Scientist: The target is a vertebrate beta/gamma crystallin 'Greek key' domain-containing protein. Its site combines the edge of a beta sheet, where the backbone offers hydrogen bonds, with a mix of oily and charged side chains. How does a minibinder satisfy both?
Target sequence: MSRCNSIRVESGAWVLYERPNFMGHQYVLTRGEYPDYQRWMGLNDRLSSCKMVHFVNRGSQYKIQLYEKPDFGGQAFEGSDDCPSLLEKIHWREVNSCKVLDGWWVFYEHPNYRGRQYFLEKGEYPKHGDWGAASPTVQSFRRFTE
Starting binder: MLEPGEKLGEDTHFARDDDGRPYLSRLARDPATGTLTLSMRDLPPDATEAEIRAAARELIRETR

The predicted pose of the binder on its target:
């Protein structure tokens, strides 16, 4: 599927991707109606792959470790809650690697959960390309919950 | 035995997450409107193949 006029999320939580193989812009959707691409915060109507987010542990402890340098180097920050401004919280404008220890998370390029978004699940991300980003810029992040 | 990714009818697939927990997913496009409908159903970890196929039929009926 490459062009999509409207979306209905009947159930589940979904990450939609502009390009095949989970590449390109990412859009995180929950139950609801999205009658045009602006409603899913898309830049256009191109969607070519998607993932279903399987929430299996509502009691997840939500834990993420952010790193200043690639390959988990430099200063580190461990978070367990939403962060509307990285600059205010830890004085960073970038995240160059990270580890998601528990839960599901979304990185945003701008403060207050705006701009390009990148979905992360449990695992290690030695560089920003590993979460699909062309740039290490991250200025807010939050937990993705049901 | 069902394999992850196996199609169970009208745009409906069996899958397992990274922890092995089973679920169904359905990605259906309405040919009249072009609307993409995204649906899922959790399955019991011990669901039999017969139970999984029955749940897939029910999901298709509910979201057709």

Colleague: The starting binder lays its third strand along that edge, with Leu36 and Leu38 pairing backbone to backbone, while its second strand covers the target's Trp14, Cys50 and Met52. All structures and outcomes here come from computer prediction, not measurement. Each design is compared with the template, meaning the best binder so far.

Scientist: How should L38A rank against the template?

Colleague: Below it, by prediction. The binder's Leu38 rests against the target's Ile7 and Trp14, and its backbone bonds to Arg8, Glu10 and Ser11. Alanine keeps those bonds and the Trp14 contact but no longer reaches Ile7. The binder's Met40 gains a contact with the target's Ser11, which apparently cannot repay the lost oily packing.

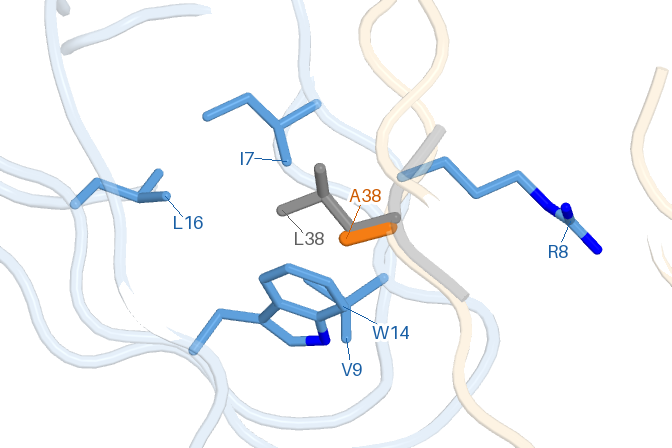
L38A, with the old side chain gray, the new one orange, and the target's Ile7, Arg8, Val9, Trp14 and Leu16 blue. These views use one predicted model apiece and draw its polar contacts as dashes; the description keeps to bonds found in a majority of the models.

Scientist: Does L27R+L38R damage the interface?

Colleague: Yes, binding likely suffers badly, and no reliable pose emerges. The binder's Leu27, in the second strand, lies against the target's Trp14 and Cys50, so both leucines share Trp14. Two positive charges on that oily patch would probably be costly to bury.

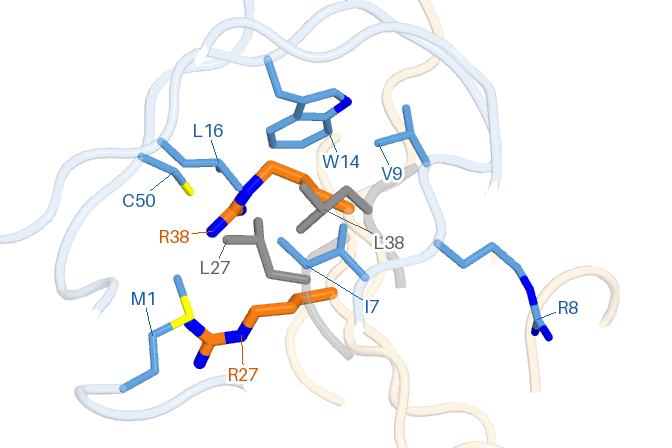
L27R+L38R laid onto the template's pose, near the target's Ile7, Trp14 and Cys50.

Scientist: After R21E+L38K, how well does it bind?

Colleague: Probably far less well, with no dependable placement. The binder's Arg21, in the second strand, touches the target's Val56. Glutamate reverses its charge, while lysine brings a charge toward Ile7 and Trp14. Either could be responsible.

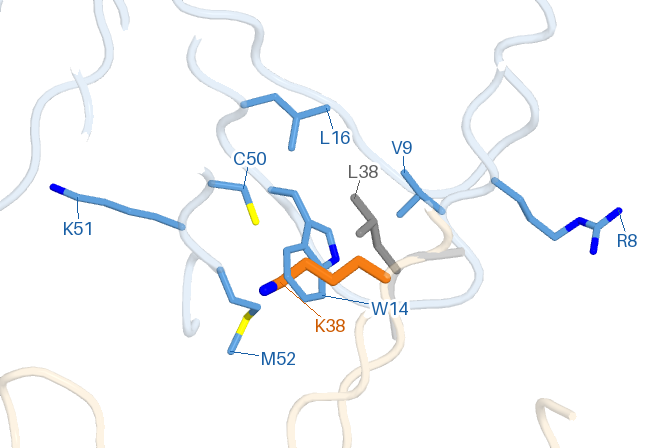
L38K laid onto the template's pose, near the target's Val9, Trp14 and Leu16.

Scientist: So if I introduce L38E+M40Y, does binding go down?

Colleague: Yes, it is predicted to drop sharply, leaving the pose uncertain. The binder's Met40, further along the third strand, bonds through its backbone to the target's Ser11 and leans on Met52. Tyrosine is bulkier and stiffer, and glutamate at 38 would presumably give up water to sit by Trp14.

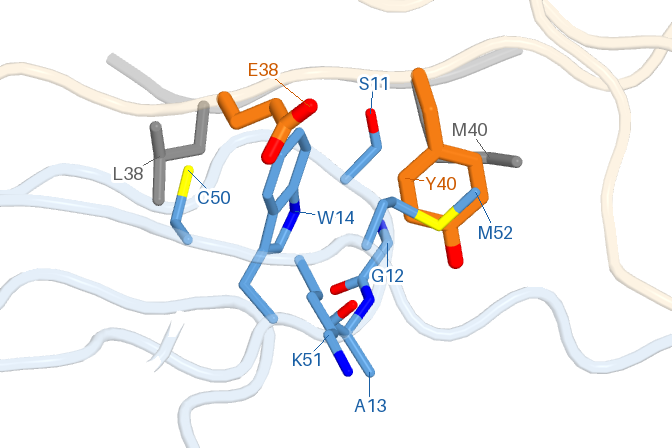
L38E+M40Y laid onto the template's pose, near the target's Ser11, Trp14 and Met52.

Scientist: Where does L38V+S39I rank?

Colleague: Far below the template in the prediction, without a trustworthy pose. Valine and isoleucine generally suit strands, but valine has less reach than leucine, and isoleucine lacks the hydroxyl that lets the binder's Ser39 hydrogen-bond to the target's Glu10. Favoring a strand does not seem to be enough.

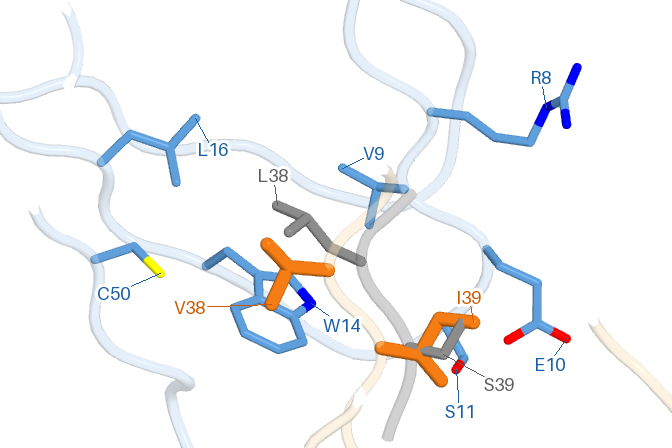
L38V+S39I laid onto the template's pose, near the target's Val9, Glu10 and Trp14.

Scientist: Would D42F harm the interface?

Colleague: Yes, binding likely suffers severely, and no pose is convincing. The binder's Asp42, in the third strand, hydrogen-bonds to the target's His54. Phenylalanine cannot make that bond and needs more room. Since it is the only change, this position appears to prefer the small polar group.

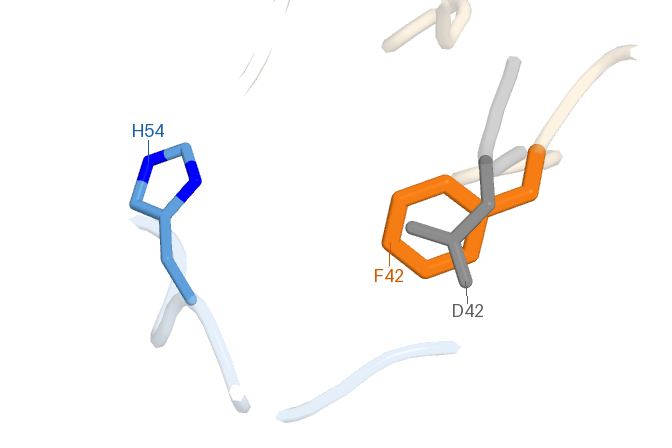
D42F beside the target's His54.

Scientist: How well does P22I+M40R bind?

Colleague: Probably less well than the template. The binder's Pro22, in the second strand, only grazes the target's His54, and isoleucine makes no lasting contact. Arg40 keeps the links to the target's Ser11 and Met52, touches Gly12 and bonds to the Val53 backbone. The binder's Asp19 and Ser25 also reach the target's Val56 and Met52, respectively. But the binder's Asp17 and Asp42 both lose their hydrogen bonds to His54, which may outweigh those gains.

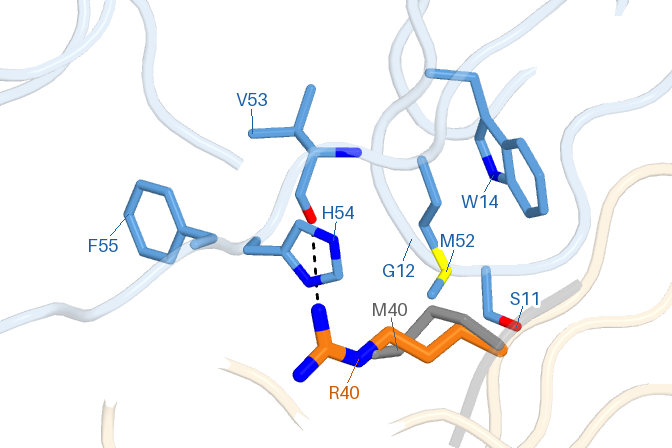
M40R near the target's Gly12, Met52, Val53 and His54.

Scientist: With Y23F+L38A, does binding go down?

Colleague: Yes, the predicted fall is steep, and the placement becomes unreliable. The binder's Tyr23, in the second strand, lies over the target's Met52 and His54. L38A alone costs less, so removing the tyrosine hydroxyl seems to add harm. The template's contacts don't show why, as that hydroxyl has no evident target partner.

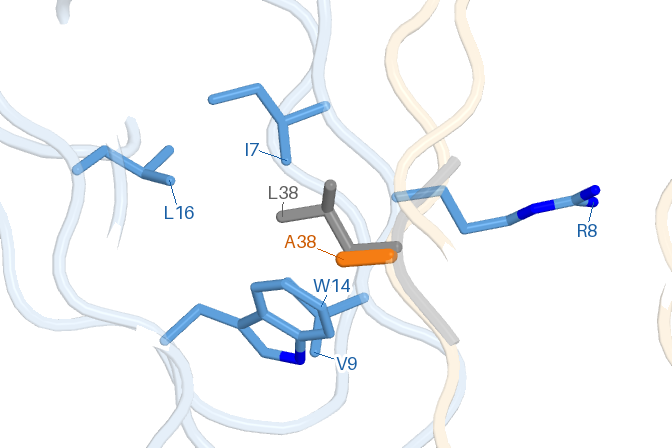
L38A near the target's Ile7, Val9 and Trp14.

Scientist: How does L27M+L38V compare with the template?

Colleague: It is expected to rank far lower, with no secure pose. Both replacements are still oily, but methionine is more flexible and valine shorter. That suggests the surface around the target's Trp14 is sensitive to shape as well as greasiness.

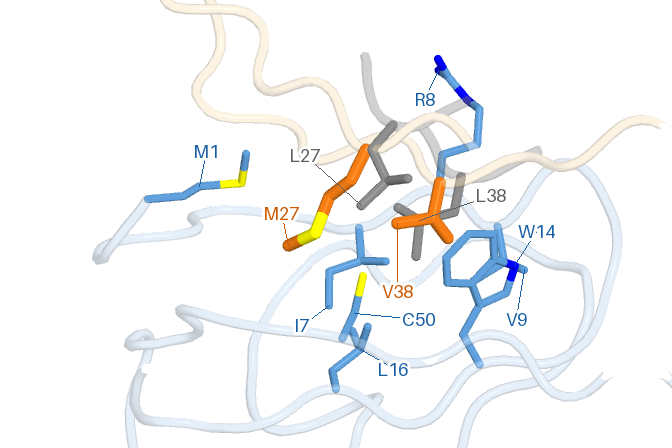
L27M+L38V near the target's Ile7, Trp14 and Cys50.

Scientist: Can you tell me whether Y23L+T35R hurts the interface?

Colleague: It likely hurts a great deal, and the binder has no clear placement. Leucine removes the flat ring lying on the target's Met52 and His54. Arginine replaces the third strand's Thr35, which hydrogen-bonds to the target's Ser6, and brings a positive charge near the target's Arg8. I cannot separate their effects.

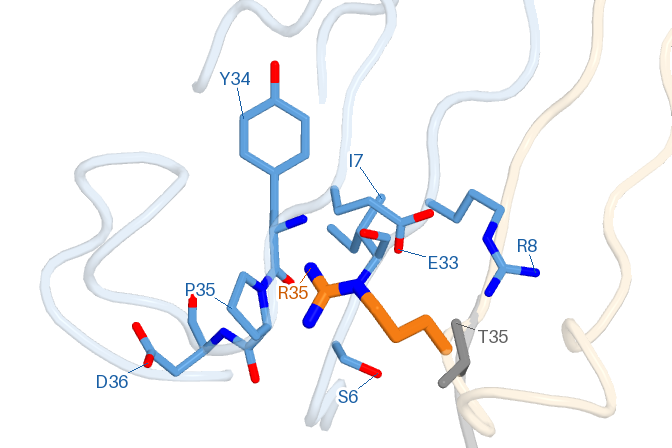
T35R laid onto the template's pose, near the target's Ser6, Arg8 and Asp36.

Scientist: After L38E+S39L, how well does it bind?

Colleague: Probably much less well, again without a credible pose. Glutamate puts charge against the target's Ile7 and Trp14, while leucine cannot supply serine's hydrogen bond to the target's Glu10. Each neighbor plausibly gets the chemistry the other needs.

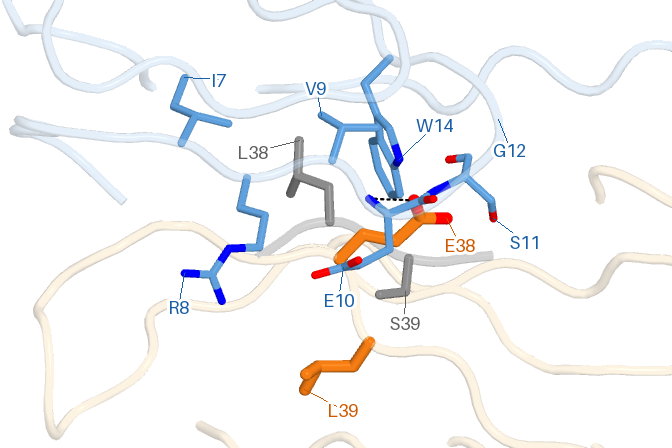
L38E+S39L near the target's Ile7, Glu10 and Trp14.

Scientist: If I introduce D18Q+R29K, does binding drop?

Colleague: No, it is predicted to go up, and this becomes the template. The binder's Asp18 sits in a loop close to the target's Glu121, negative beside negative. Neutral glutamine just brushes Glu121 and Lys122, presumably easing the repulsion. In the second strand, Arg29 touches the target's Met1, whereas lysine hydrogen-bonds to the Arg3 backbone. The binder's Leu38 also gains contact with the target's Val9. Neither change can take the credit alone.

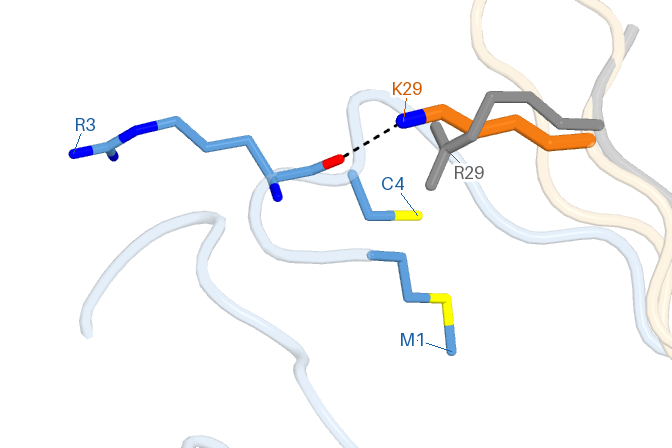
R29K near the target's Met1, Arg3 and Cys4.

Scientist: How should L36S+S39Y rank against that template?

Colleague: Far below it, by prediction, with the pose in doubt. The binder's Leu36 touches the target's Cys4 and pairs with the backbone of Ser6 and Arg8. Serine makes that position polar, while tyrosine at 39 puts a large ring where a small hydroxyl meets the target's Glu10. Either might unsettle the strand.

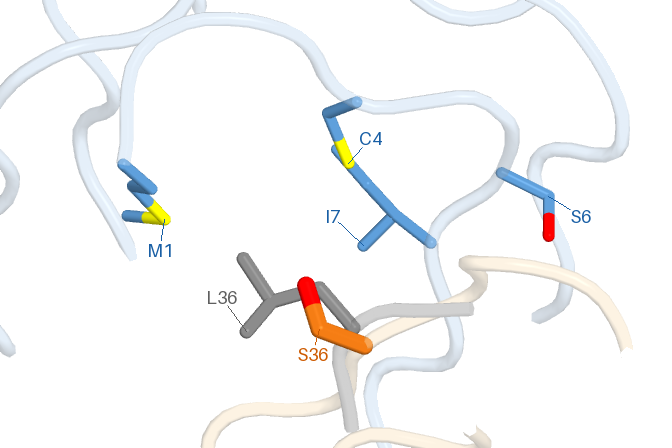
L36S laid onto the template's pose, near the target's Cys4, Ser6 and Ile7.

Scientist: Does M40Y on its own damage the interface?

Colleague: Yes, binding likely suffers. Tyrosine keeps methionine's backbone bond to the target's Ser11 and its contacts with Ser11, Gly12 and Met52, and adds His54. Yet the binder's Leu38 loses the target's Val9. The ring may nudge the strand, so an added contact need not mean a better fit.

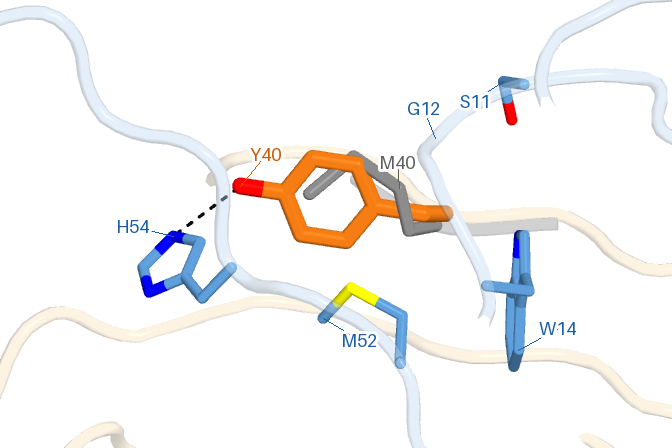
M40Y near the target's Ser11, Gly12, Met52 and His54.

Scientist: And after L38P, how well does it bind?

Colleague: Probably better than before, so it becomes the template. Proline has no backbone NH to donate, and this position loses its bonds to the target's Arg8, Glu10 and Ser11, along with the Ile7 contact. But the pose shifts. The ring keeps Val9 and Trp14 and adds Leu16 and Cys50. The binder's Gly5 and His13 now hydrogen-bond to the target's Asn21, and His13 also rests on Pro20.

Three other links go: the binder's Asp17 bond to His54, its Arg21 contact with Val56 and its Leu27 contact with Trp14. I infer that a compact, oily ring suits the new seating well enough to cover those losses.

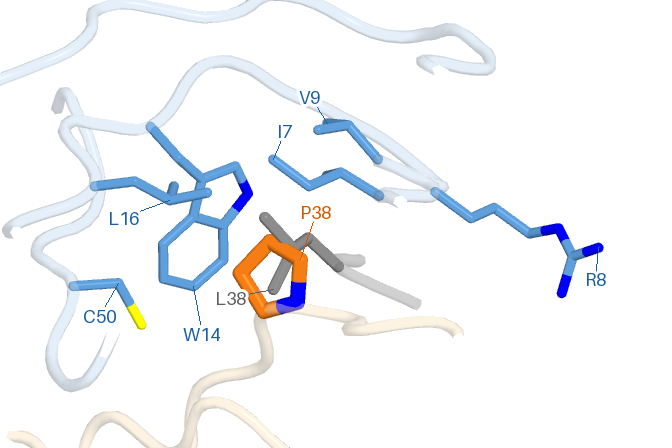
L38P among the target's Val9, Trp14, Leu16 and Cys50.

Scientist: So with G34R+L36A, does binding go down?

Colleague: No, it is expected to rise, and both changes enter the template. The binder's Gly34, in the third strand, hardly meets the target's Asn5 and Ser6. Arginine lies against Asn5 and pairs with its backbone, extending the strand pairing. Ala36 keeps the backbone bonds to Ser6 and Arg8, trading leucine's contacts with Asn5 and Leu47 for Cys4.

The binder's Lys29 gives up a bond to Asn5, touches Cys4 and bonds to the backbones of the target's Met1 and Leu47. The smaller alanine may make room for this, though neither change appears alone.

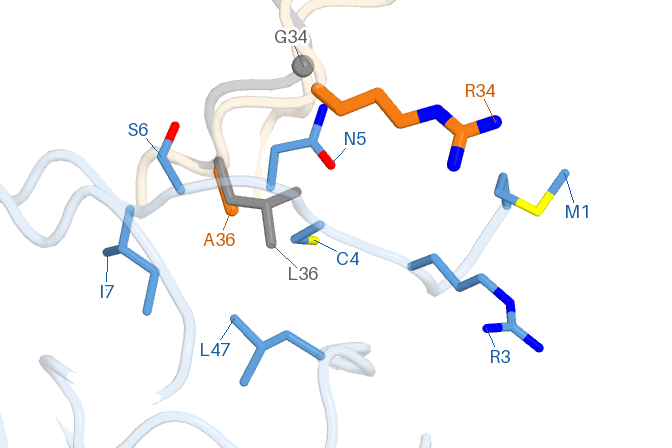
G34R+L36A near the target's Cys4, Asn5, Ser6 and Leu47.

Scientist: Where does H13W+P38A rank?

Colleague: Far below the template in the prediction, with no settled pose. The binder's His13, in the first strand, fits against the target's Pro20, Phe22 and Ser49 and bonds to the Asn21 backbone. Tryptophan may be too large there, and alanine offers Val9, Trp14, Leu16 and Cys50 less surface than proline. Both anchors of the shifted pose change together.

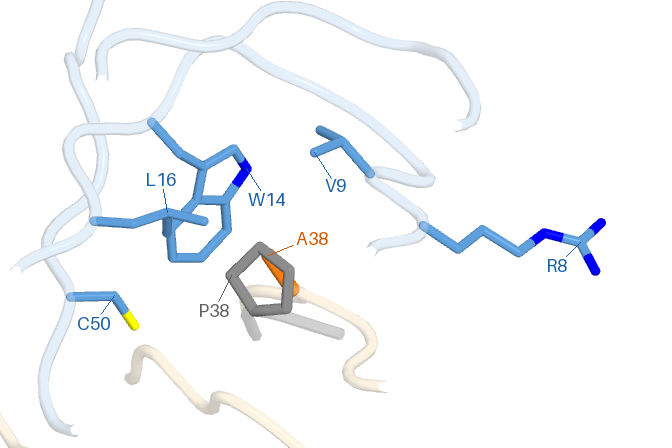
P38A near the target's Val9, Trp14, Leu16 and Cys50.

Scientist: Which design is best overall?

Colleague: The one carrying D18Q+R29K+G34R+L36A+L38P. It is predicted to bind far better than the start, and its modelled interface is confident.
Final binder: MLEPGEKLGEDTHFARDQDGRPYLSRLAKDPATRTATPSMRDLPPDATEAEIRAAARELIRETR

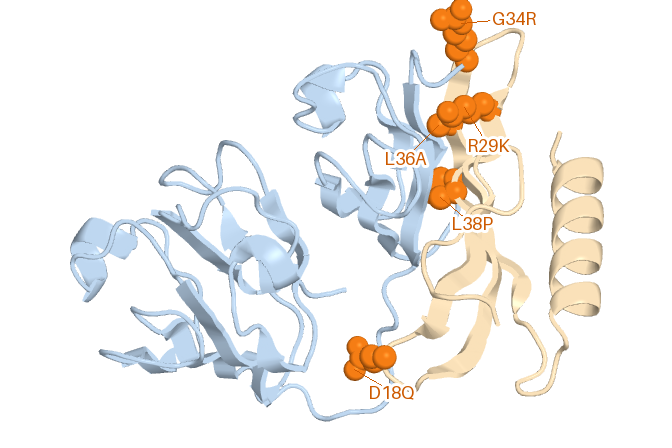
The final complex, with the target pale blue, the binder pale orange and the side chains that differ from the start as orange spheres.

Scientist: What does this target want from a binder, then?

Colleague: The predictions favor backbone pairing from binder positions 34 and 36 to the target's Asn5, Ser6 and Arg8, with arginine and alanine working as a pair. They favor oily packing around the target's Trp14, Leu16, Cys50 and Met52, supplied by the binder's Pro38, Leu27 and Met40. Around that core, the binder's His13 meets the target's Pro20 to Phe22, its Tyr23 covers Met52 and bonds to that backbone, and its Thr35 bonds to Ser6. Neutral Gln18 touches the target's Glu121 and bonds to Trp104, while Lys29 reaches backbone near the target's N-terminus.

In the starting pose, the predictions disfavor alanine at 38, tyrosine at 40 and phenylalanine at 42. They also warn against charge at 38, bulk at 39, replacing Tyr23 or Leu27, and an acid facing the target's Glu121, though that evidence comes only from paired changes.